# Supplementary Note: Stepwise Side-Chain Swaps in a Nanobody Against Nitrogen Regulatory Protein P-II

The target is nitrogen regulatory protein P-II from Alphaproteobacteria; the sequence shown may be one domain of it.

Target sequence: MIPDLHDKLRLELIIESPALRRAEDILSEANVHGWTVLPAISGFDGRRRWSRGTDISTATDMVVLICVGDENILLPLLSKLHTLLKRHIGVLDIMKVQVLRDAEF

Starting nanobody, with both chains numbered sequentially as shown: QVQLVETGGGLVQAGGSLRLSCVASGGSIGDYFVGWFRQAPGKERDFVAGILVKNGDTYYQDSVKGRFTISRDNAKNTVYLQMNSLKPEDTAVYYCKAFRLQTSLGGKADDVWGRGTLVTVSS

Folding the sequences together gives this model.
Amino acid sequence: MIPDLHDKLRLELIIESPALRRAEDILSEANVHGWTVLPAISGFDGRRRWSRGTDISTATDMVVLICVGDENILLPLLSKLHTLLKRHIGVLDIMKVQVLRDAEF
Amino acid sequence: QVQLVETGGGLVQAGGSLRLSCVASGGSIGDYFVGWFRQAPGKERDFVAGILVKNGDTYYQDSVKGRFTISRDNAKNTVYLQMNSLKPEDTAVYYCKAFRLQTSLGGKADDVWGRGTLVTVSS
């Protein structure tokens, strides 16, 4: 028997580390229950490779913020999170996902 | 630069239907998230419905699920909002917004709002 699956929205924000606090504040103010932040080690922007240890001061380090939650909570936040991309390099992605535990999101 | 124009607003009785159009010009919206927002007097703009134009995935606020349908016509560079079973509380200025969820590194995200179209639902 397949366990009950619950539909959620997965939000991924890849952004410069100076913007991370503001992204987290946006989530916290909306009572988002949790998220995870990962450091980015390296990448390619279509022209140049970049790497945390060779190209960048601390101000240009990239991080990945990952959040899974209810669409009704996260969809209204897209415009606010997108505003960070007007002033910072980054990517905001969304996708529909299924999770096994509804109440922890 | 992409520009958006909303059409299709008007006065309608409760229980009626309207179809809003968000017509884009000056560039393709194929890589954009396009959302409909509404603003009643004295209130903030509320998200209503959205679509990832590239893959067609749709998103709705609970208050409009089952009544409103967002869709796209890529050949016409247009996003539609079909509004059925309209209620007086749906009365608002409806805006479409296109925003790019992804930017290239070294670039900045852009967004654009339409001018808005008034929807009035009488009881």
């Amino acid at each position: 028997m397949i366990p009950d699956l619950h539909d959620k929205l997965r939000l991924e924000l890849i952004i410069e580390s100076p913007a991370l606090r503001r992204a987290e504040d946006i989530l916290s103010e909306a009572n988002v229950h949790g998220w995870t932040v990962l450091p980015a080690i390296s990448g390619f922007d279509g022209r140049r490779r970049w790497s945390r240890g060779t190209d960048i001061s601390t101000a240009t380090d990239m991080v990945v913020l990952i959040c899974v939650g209810d669409e009704n909570i996260l969809l209204p936040l897209l415009s606010k999170l997108h505003t960070l991309l007007k002033r910072h390099i980054g990517v905001l992605d969304i996708m529909k996902v299924q999770v096994l535990r509804d109440a922890e999101f | 630069q992409v520009q958006l124009v909303e059409t299709g607003g008007g006065l309608v009785q409760a229980g009626g239907s309207l179809r809003l159009s968000c017509v884009a010009s000056g560039g393709s919206i194929g890589d954009y998230f396009v959302g409909w927002f509404r603003q009643a007097p004295g209130k903030e703009r509320d998200f209503v419905a959205g679509i990832l134009v590239k893959n067609g995935d749709t998103y709705y606020q609970d208050s409009v699920k089952g009544r409103f349908t967002i869709s796209r016509d890529n050949a016409k560079n247009t996003v539609y909002l079909q509004m059925n079973s309209l209620k007086p509380e749906d009365t608002a200025v409806y805006y479409c917004k296109a925003f790019r969820l992804q930017t290239s590194l070294g670039g900045k995200a852009d967004d654009v709002w339409g001018r808005g179209t008034l929807v009035t639902v009488s009881s």

Every structure and every effect on binding described here is computed, not measured.

## 1. Gln102Leu

Modeling suggests that, upon Gln102Leu, the binder loses affinity for the target. The starting design therefore remains the current lead, the version each new swap is made on. Gln102 sits in CDR3, where it lies against the target's Val91 and Asp93 and hydrogen-bonds to Asp93. Leucine is similar in size but has no polar group, so the likely cost is that hydrogen bond beside a charged residue. The model does not place the new side chain with confidence, so its own contacts cannot be described.

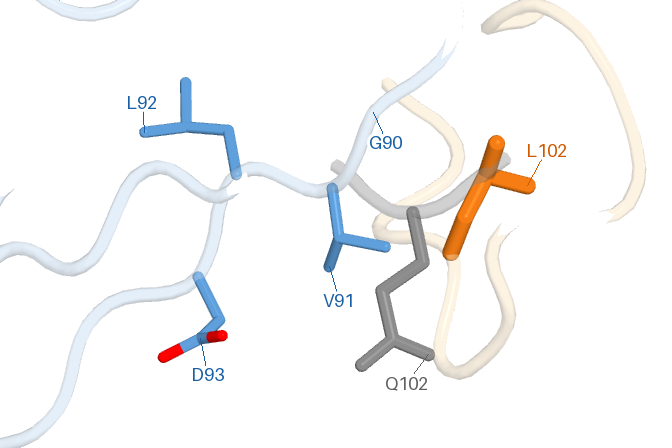
Close-up of Gln102Leu, with the old side chain in gray, the new one in orange and the target's Gly90, Val91, Leu92 and Asp93 in blue. Here and below, any dashes link polar atoms that lie close in one sampled model; the description keeps to bonds found in a majority of the models.

## 2. Tyr59Arg

Binding is evaluated computationally for Tyr59Arg, which is predicted to hurt binding, and the current lead stays as it is. Tyr59, in CDR2, rests its ring against the target's Leu9, Leu75, Ile94 and Lys96. That surface is mostly greasy, with a positive charge at its edge. Arginine replaces the ring with a long, positively charged chain, which probably suits neither the nonpolar residues nor Lys96. Where the arginine would settle is left unresolved.

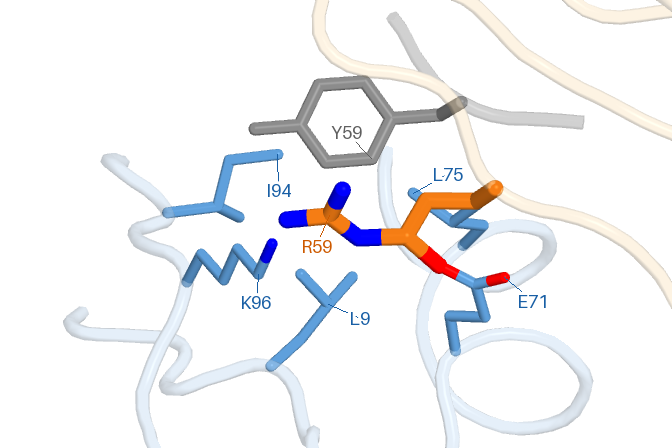
Close-up of Tyr59Arg, with the target's Leu9, Glu71, Leu75, Ile94 and Lys96.

## 3. Phe33Ile/Asp110Glu

Phe33Ile/Asp110Glu: a worse binder, by prediction, and the current lead is kept. Phe33, in CDR1, contacts the target's Leu78 and Ile94. Asp110, in CDR3, only grazes the target's His82. Isoleucine is still nonpolar but smaller than phenylalanine and not aromatic, so it may cover the two target residues less fully. Glutamate keeps the negative charge on a longer chain. Neither new side chain is positioned reliably, and the two swaps cannot be separated, so the loss belongs to the pair.

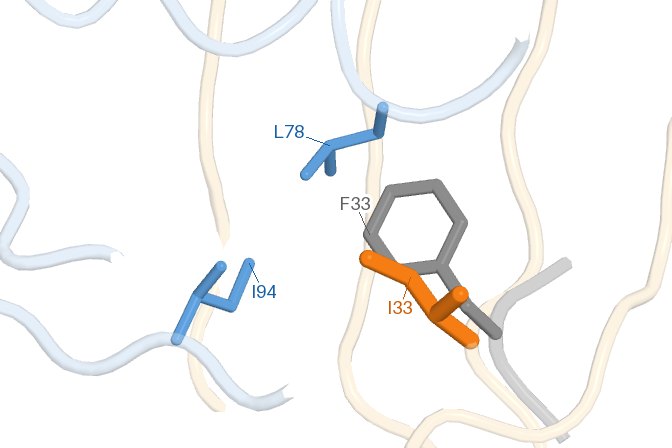
Close-up of Phe33Ile, with the target's Leu78 and Ile94.

## 4. Phe99Ser/Leu105Phe

For the binder carrying Phe99Ser/Leu105Phe, the association with the target is predicted to be disfavored relative to the current lead, which is retained. Both positions are in CDR3. Phe99 lies against the target's Leu78 and His82, while Leu105 touches the target's Asp45, Trp50 and Ile89. Serine is small and polar, so it probably leaves much of the Phe99 contact unfilled. Phenylalanine at 105 is bulkier than leucine, but its effect cannot be told apart from its partner's, and the variant's contacts are too uncertain to read.

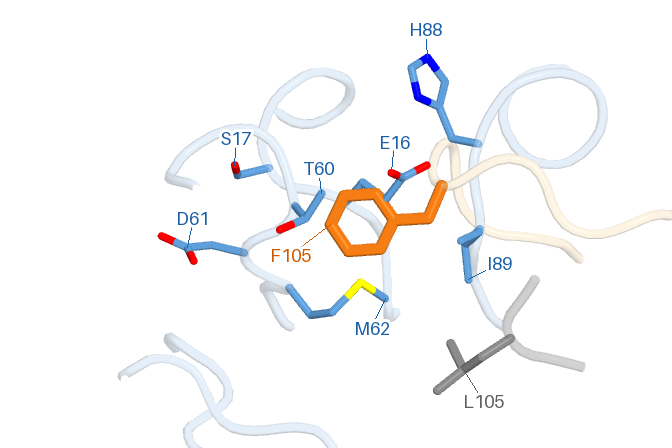
Close-up of Leu105Phe, the variant laid onto the earlier design's pose, with the target's Glu16, Ser17, Thr60, Asp61, Met62, His88 and Ile89.

## 5. Phe99His/Ser104Asn

Where Phe99His/Ser104Asn is made, this binder's predicted affinity slips, and the current lead carries on unchanged. Phe99 again gives up its nonpolar ring against the target's Leu78 and His82, this time for a smaller, more polar one. Ser104, also in CDR3, has only a marginal contact with the target's Ile89, and asparagine is a larger polar replacement. Histidine's polarity may fit poorly beside Leu78. That remains an inference, because the model gives no dependable position for either new residue and the swaps are tested together.

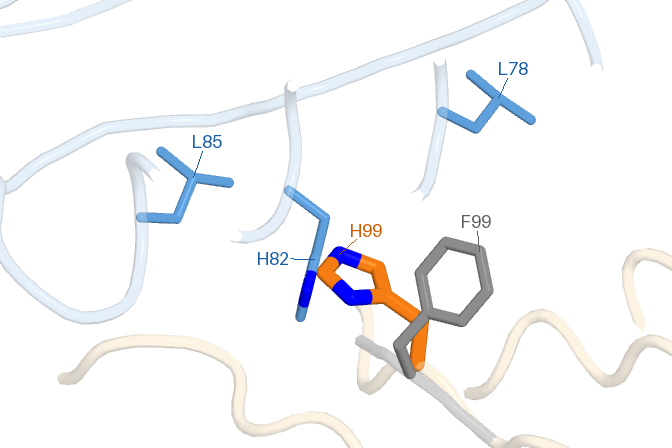
Close-up of Phe99His, the variant laid onto the earlier design's pose, with the target's Leu78, His82 and Leu85.

## 6. Gln102Ile/Leu105His

The entry for Gln102Ile/Leu105His lists its predicted effect on binding as unfavorable, so the current lead holds. At 102, isoleucine, like the leucine of the first step, cannot hydrogen-bond to the target's Asp93 through its side chain. That lost polarity is a plausible part of the result. At 105, histidine trades a greasy side chain for a polar ring near the target's Asp45, Trp50 and Ile89. The variant's contacts are not resolved, and the share owed to each swap is unknown.

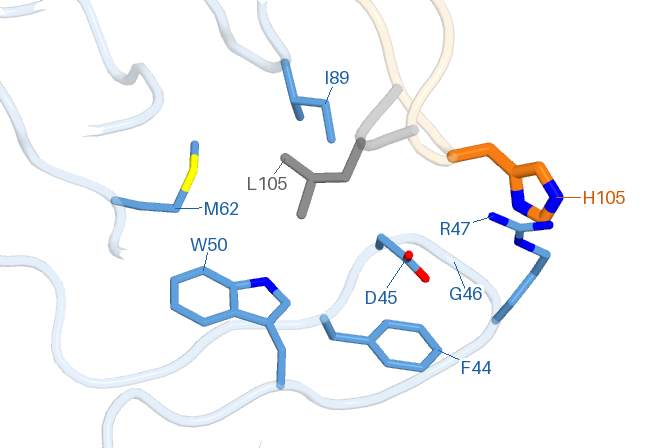
Close-up of Leu105His, the variant laid onto the earlier design's pose, with the target's Phe44, Asp45, Gly46, Arg47, Trp50, Met62 and Ile89.

## 7. Tyr59Lys/Asp111Ser

Modeling suggests that, upon Tyr59Lys/Asp111Ser, the binder loses affinity for the target; the current lead is not replaced. Lysine at 59 removes the ring that covers the target's Leu9, Leu75 and Ile94 and brings a positive charge near the target's Lys96. Asp111, at the far end of CDR3, contacts the target's His82 and forms a salt bridge with the target's Lys86. Serine carries no charge, so it cannot keep that bridge. Either change could account for the prediction, and no reliable new contacts help to choose between them.

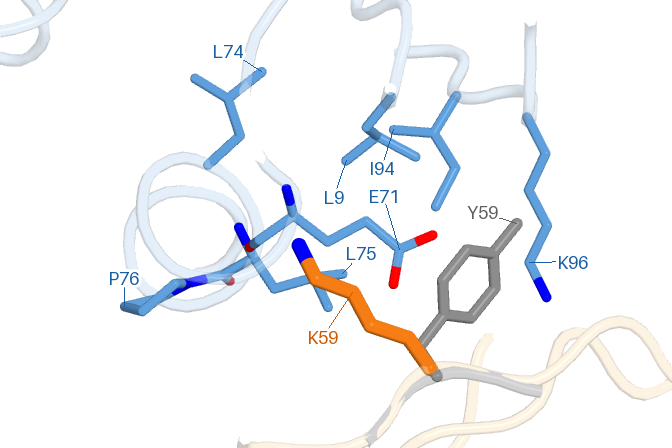
Close-up of Tyr59Lys, the variant laid onto the earlier design's pose, with the target's Leu9, Glu71, Leu74, Leu75, Pro76, Ile94 and Lys96.

## 8. Lys97Arg/Arg100Pro

Binding is evaluated in the model for Lys97Arg/Arg100Pro, which is predicted to hurt binding, and the current lead is untouched. Lys97, in CDR3, hydrogen-bonds to the target's Ser79. Nearby, Arg100 uses its backbone, not its side chain, to hydrogen-bond to the target's His82. Arginine at 97 keeps the positive charge in a larger group. Proline at 100 is the more drastic change, since it stiffens the chain and may disturb the backbone bond. The pair is not separated, and its modelled placement is too doubtful to confirm this.

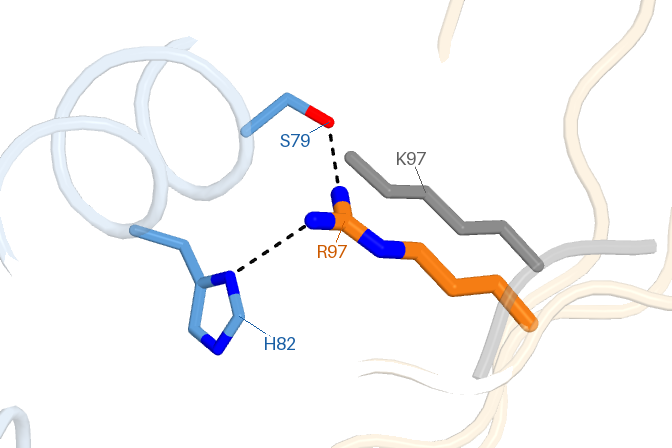
Close-up of Lys97Arg, with the target's Ser79 and His82.

## 9. Leu101Ala/Asp111Tyr

Leu101Ala/Asp111Tyr: a worse binder, as predicted, with the current lead still in place. Leu101, in the middle of CDR3, shares a backbone-to-backbone hydrogen bond with the target's Leu92, and its side chain lies against the target's Leu92 and Ile94. Alanine is much smaller, so it likely covers less of that nonpolar surface. Tyrosine at 111 has no negative charge with which to keep the salt bridge to the target's Lys86. Both losses are plausible causes, but the combined result cannot be divided between them.

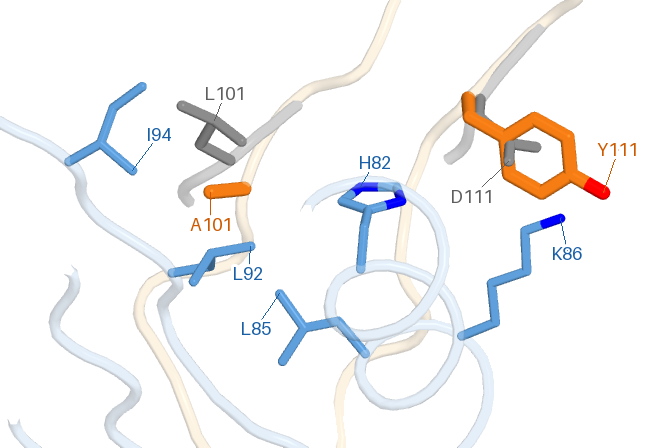
Close-up of Leu101Ala/Asp111Tyr, the variant laid onto the earlier design's pose, with the target's His82, Leu85, Lys86, Leu92 and Ile94.

## 10. Phe99Val

For the binder carrying Phe99Val, the association with the target is predicted to be disfavored relative to the current lead, which is carried forward. This swap stands alone, so the effect can be assigned to position 99. Valine is nonpolar, as phenylalanine is, but considerably smaller. It probably cannot span the target's Leu78 and His82 as the ring does, which suggests that greasiness without reach is not enough here. The model does not say with confidence where the valine ends up.

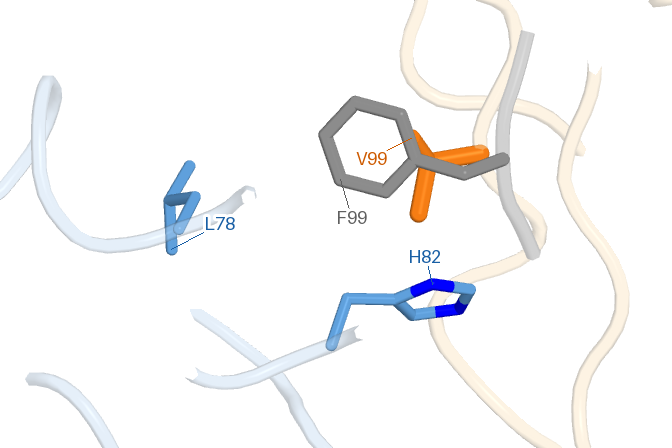
Close-up of Phe99Val, with the target's Leu78 and His82.

## 11. Gly30Asn/Arg100Leu

Where Gly30Asn/Arg100Leu is made, this binder's predicted affinity is about preserved, and the current lead stays. Gly30, in CDR1, has no lasting contact with the target, and neither does the asparagine that replaces it. At 100, leucine removes a positive charge, yet the backbone hydrogen bond to the target's His82 persists. Because that bond does not involve the side chain, it seems reasonable that the identity of residue 100 matters little, provided the backbone can still make it.

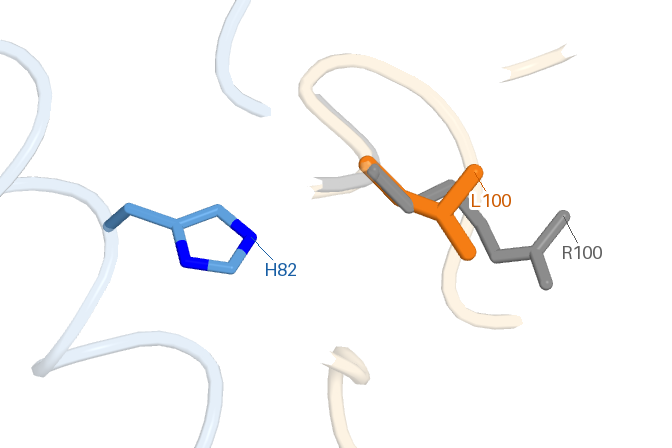
Close-up of Arg100Leu, with the target's His82.

## 12. Tyr59Arg/Asp111Trp

The entry for Tyr59Arg/Asp111Trp lists its predicted effect on binding as unfavorable, and the current lead remains. Arginine at 59 repeats the swap of the second step, which is predicted to weaken binding on its own. It again puts a positive charge near the target's Lys96 in place of an aromatic ring. Tryptophan at 111 is large and uncharged, so it cannot maintain the salt bridge to the target's Lys86. How much it adds to the loss is unclear, as no trustworthy contacts emerge for either residue.

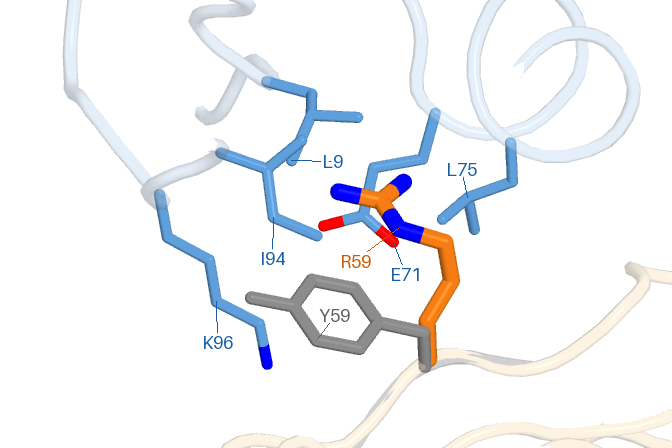
Close-up of Tyr59Arg, the variant laid onto the earlier design's pose, with the target's Leu9, Glu71, Leu75, Ile94 and Lys96.

## 13. Ser104Thr/Leu105Tyr

Modeling suggests that, upon Ser104Thr/Leu105Tyr, the binder roughly retains its affinity for the target, so the current lead is kept. Tyr105 still touches the target's Asp45 but gives up leucine's contacts with the target's Trp50 and Ile89. At 104, the slight contact moves from the target's Ile89 to its Asp45. The contacts alone do not explain why losing two neighbors costs so little. One inference is that this end of CDR3 tolerates a change of side chain better than position 59 or 99.

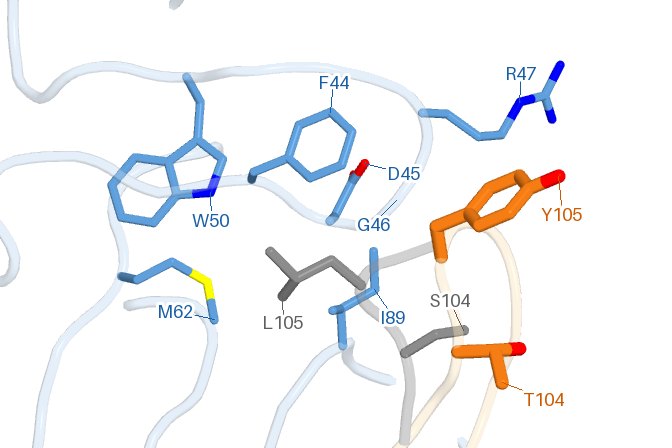
Close-up of Ser104Thr/Leu105Tyr, with the target's Phe44, Asp45, Gly46, Arg47, Trp50, Met62 and Ile89.

## 14. Leu52Lys

Binding is evaluated in silico for Leu52Lys, which is predicted to help binding, and the variant becomes the current lead. Leu52, in CDR2, touches only the target's Ile94. Lysine keeps that contact and adds a salt bridge to the target's Asp93, along with a side-chain hydrogen bond to the backbone of Ile94. The pairing of opposite charges is the likely reason for the gain. Elsewhere, the binder's unchanged Lys65 now forms a salt bridge with the target's Glu71. The swap is made alone, so the improvement can be credited to it.

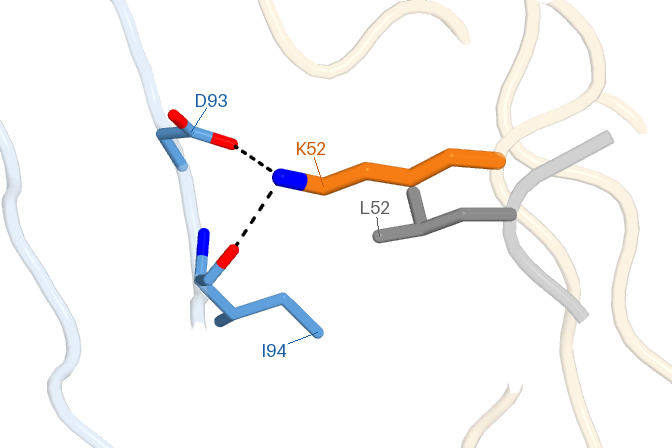
Close-up of Leu52Lys, with the target's Asp93 and Ile94.

## 15. Tyr59Ile/Gly106Trp

Tyr59Ile/Gly106Trp: a far worse binder, by prediction, and the current lead with Lys52 stands. In this lead, Tyr59 touches the target's Leu9, Leu75, Ile94 and Lys96, and its side chain also hydrogen-bonds to the backbone of Ile94. Isoleucine is nonpolar but lacks the ring, so it probably covers this patch less well. Gly106, in CDR3, has no stable contact with the target, and tryptophan adds great bulk there. Either swap might drive the large loss, and the modelled pose is too unsure to decide.

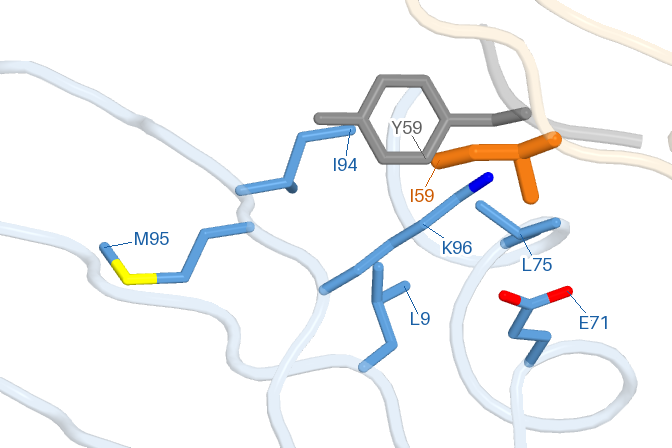
Close-up of Tyr59Ile, with the target's Leu9, Glu71, Leu75, Ile94, Met95 and Lys96.

## 16. Tyr59Phe/Ser104Lys

For the binder carrying Tyr59Phe/Ser104Lys, the association with the target is predicted to be favored over the current lead, and this version takes its place. Phenylalanine gives up tyrosine's hydrogen bond to the backbone of the target's Ile94. It keeps the ring against Leu9, Leu75, Ile94 and Lys96, and adds contact with the target's Met95. A fully nonpolar ring may simply suit this greasy patch. Lys104 has no stable contact, while the binder's Lys108 and Asp111 gain contacts with the target's Arg87 and Lys86, respectively. The gain belongs to the pair.

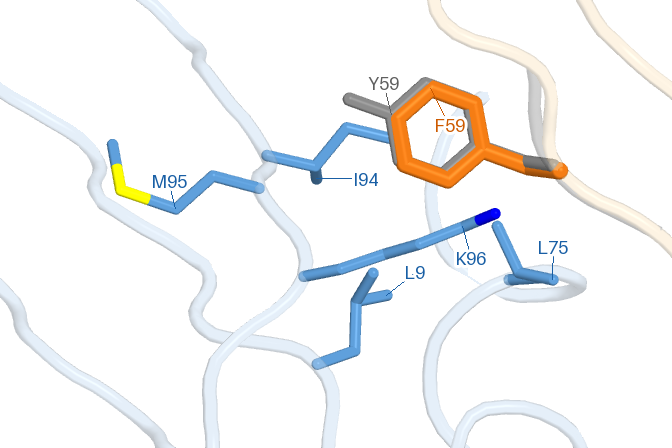
Close-up of Tyr59Phe, with the target's Leu9, Leu75, Ile94, Met95 and Lys96.

## 17. Phe59Gly

Where Phe59Gly is made, this binder's predicted affinity falls sharply, and the current lead keeps its phenylalanine. The swap stands alone, so the large loss can be assigned to position 59. Glycine has no side chain to cover the target's Leu9, Leu75, Ile94, Met95 and Lys96, all of which Phe59 contacts. Losing that whole nonpolar surface is the probable cause, though the model offers no firm arrangement for the variant.

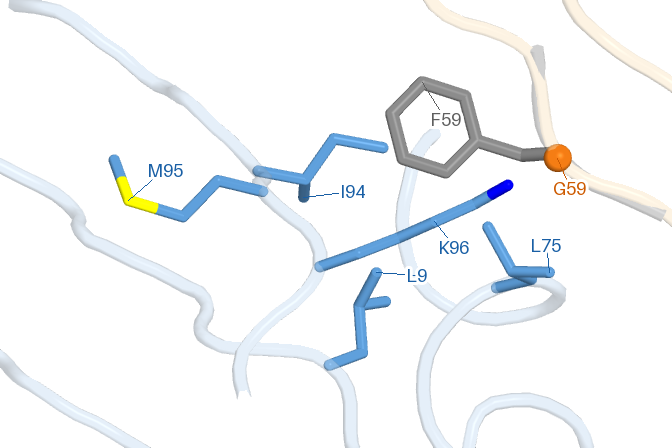
Close-up of Phe59Gly, the variant laid onto the earlier design's pose, with the target's Leu9, Leu75, Ile94, Met95 and Lys96.

## 18. Phe99Met/Leu105Gln

The entry for Phe99Met/Leu105Gln lists its predicted effect on binding as favorable, and the doubly changed binder becomes the current lead. Met99 keeps the contact with the target's His82 but loses the one with Leu78. Gln105 stays against the target's Gly46 and Arg47, where Leu105 lies in the previous lead, and its side chain gains a hydrogen bond to the backbone of Gly46. That added polar bond is a likely contributor. A contact between the binder's Gln61 and the target's Pro76 disappears. Neither swap is tested alone, so the credit is shared.

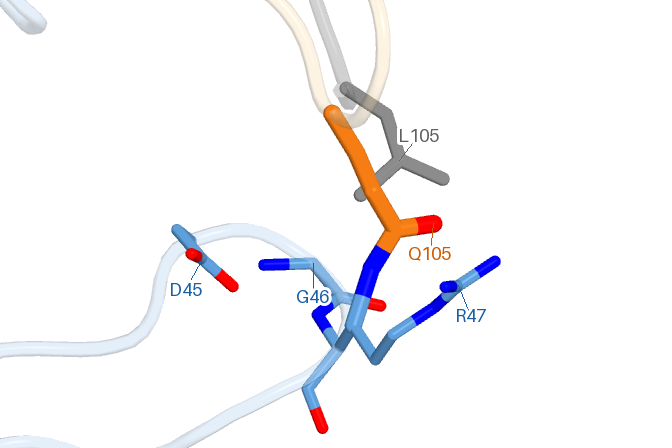
Close-up of Leu105Gln, with the target's Asp45, Gly46 and Arg47.

## 19. Gln105Tyr/Asp111Thr

Modeling suggests that, upon Gln105Tyr/Asp111Thr, the binder loses much of its affinity for the target, and the current lead is left in place. Tyrosine at 105 replaces the glutamine that hydrogen-bonds to the backbone of the target's Gly46. Threonine at 111 is uncharged and cannot keep the salt bridge to the target's Lys86, which may explain part of the drop. Tyrosine at 105 is roughly neutral in an earlier lead, but the surroundings differ now. The split between the swaps is unknown, and the new contacts are unresolved.

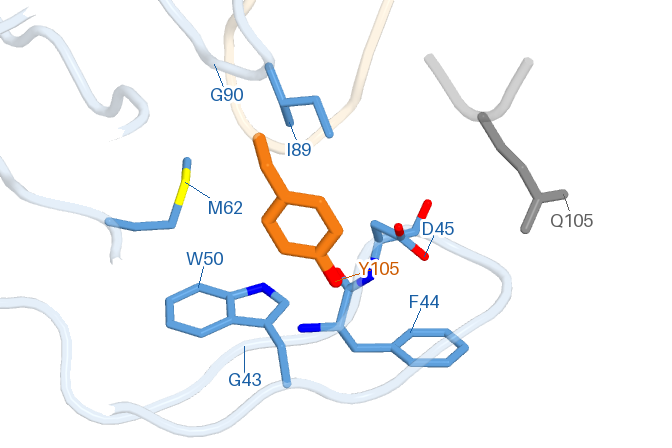
Close-up of Gln105Tyr, the variant laid onto the earlier design's pose, with the target's Gly43, Phe44, Asp45, Trp50, Met62, Ile89 and Gly90.

## The final design

The overall best is the lead from step 18, which carries Leu52Lys, Tyr59Phe, Phe99Met, Ser104Lys and Leu105Gln. It is predicted to bind far better than the starting nanobody, and its interface is modelled with moderate confidence.

Final nanobody sequence: QVQLVETGGGLVQAGGSLRLSCVASGGSIGDYFVGWFRQAPGKERDFVAGIKVKNGDTFYQDSVKGRFTISRDNAKNTVYLQMNSLKPEDTAVYYCKAMRLQTKQGGKADDVWGRGTLVTVSS

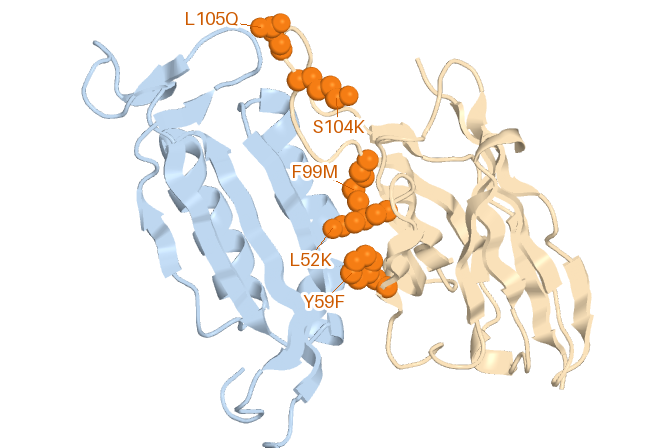
The whole final complex, with the target in pale blue, the binder in pale orange and the side chains that differ from the start as orange spheres.

## What this target wants from a binder

The predictions favor a binder that covers the target's nonpolar patch and answers the charges around it. Position 59 has the clearest requirement: an aromatic ring over the target's Leu9, Leu75, Ile94 and Lys96. Phenylalanine appears at least as good as tyrosine, although it arrives together with Ser104Lys. Arginine and glycine are each predicted to be harmful alone, and lysine and isoleucine fare badly in pairs.

Position 52 favors lysine, which can reach the target's Asp93 and still touch Ile94. Position 102 favors a polar side chain: leucine alone is predicted to weaken binding, and isoleucine does no better in a pair. In the final model, Gln102 contacts Val91 and no longer shows its bond to Asp93, so the reason for this preference is less certain there.

Position 99 favors a large, nonpolar side chain against the target's His82. Valine alone appears too small, and the polar serine and histidine appear only in losing pairs. Methionine is acceptable in company with Gln105. Position 105 is more forgiving, and glutamine is the best-supported choice near the target's Gly46 and Arg47, again only as part of a pair.

At 111, a negative charge facing the target's Lys86 looks worth keeping. Serine, tyrosine, tryptophan and threonine all accompany losses, but never alone, so this remains a cautious lesson. Keeping Phe33 and Leu101 is equally provisional. At 100, the backbone bond to the target's His82 seems to matter more than the side chain, and proline is best avoided.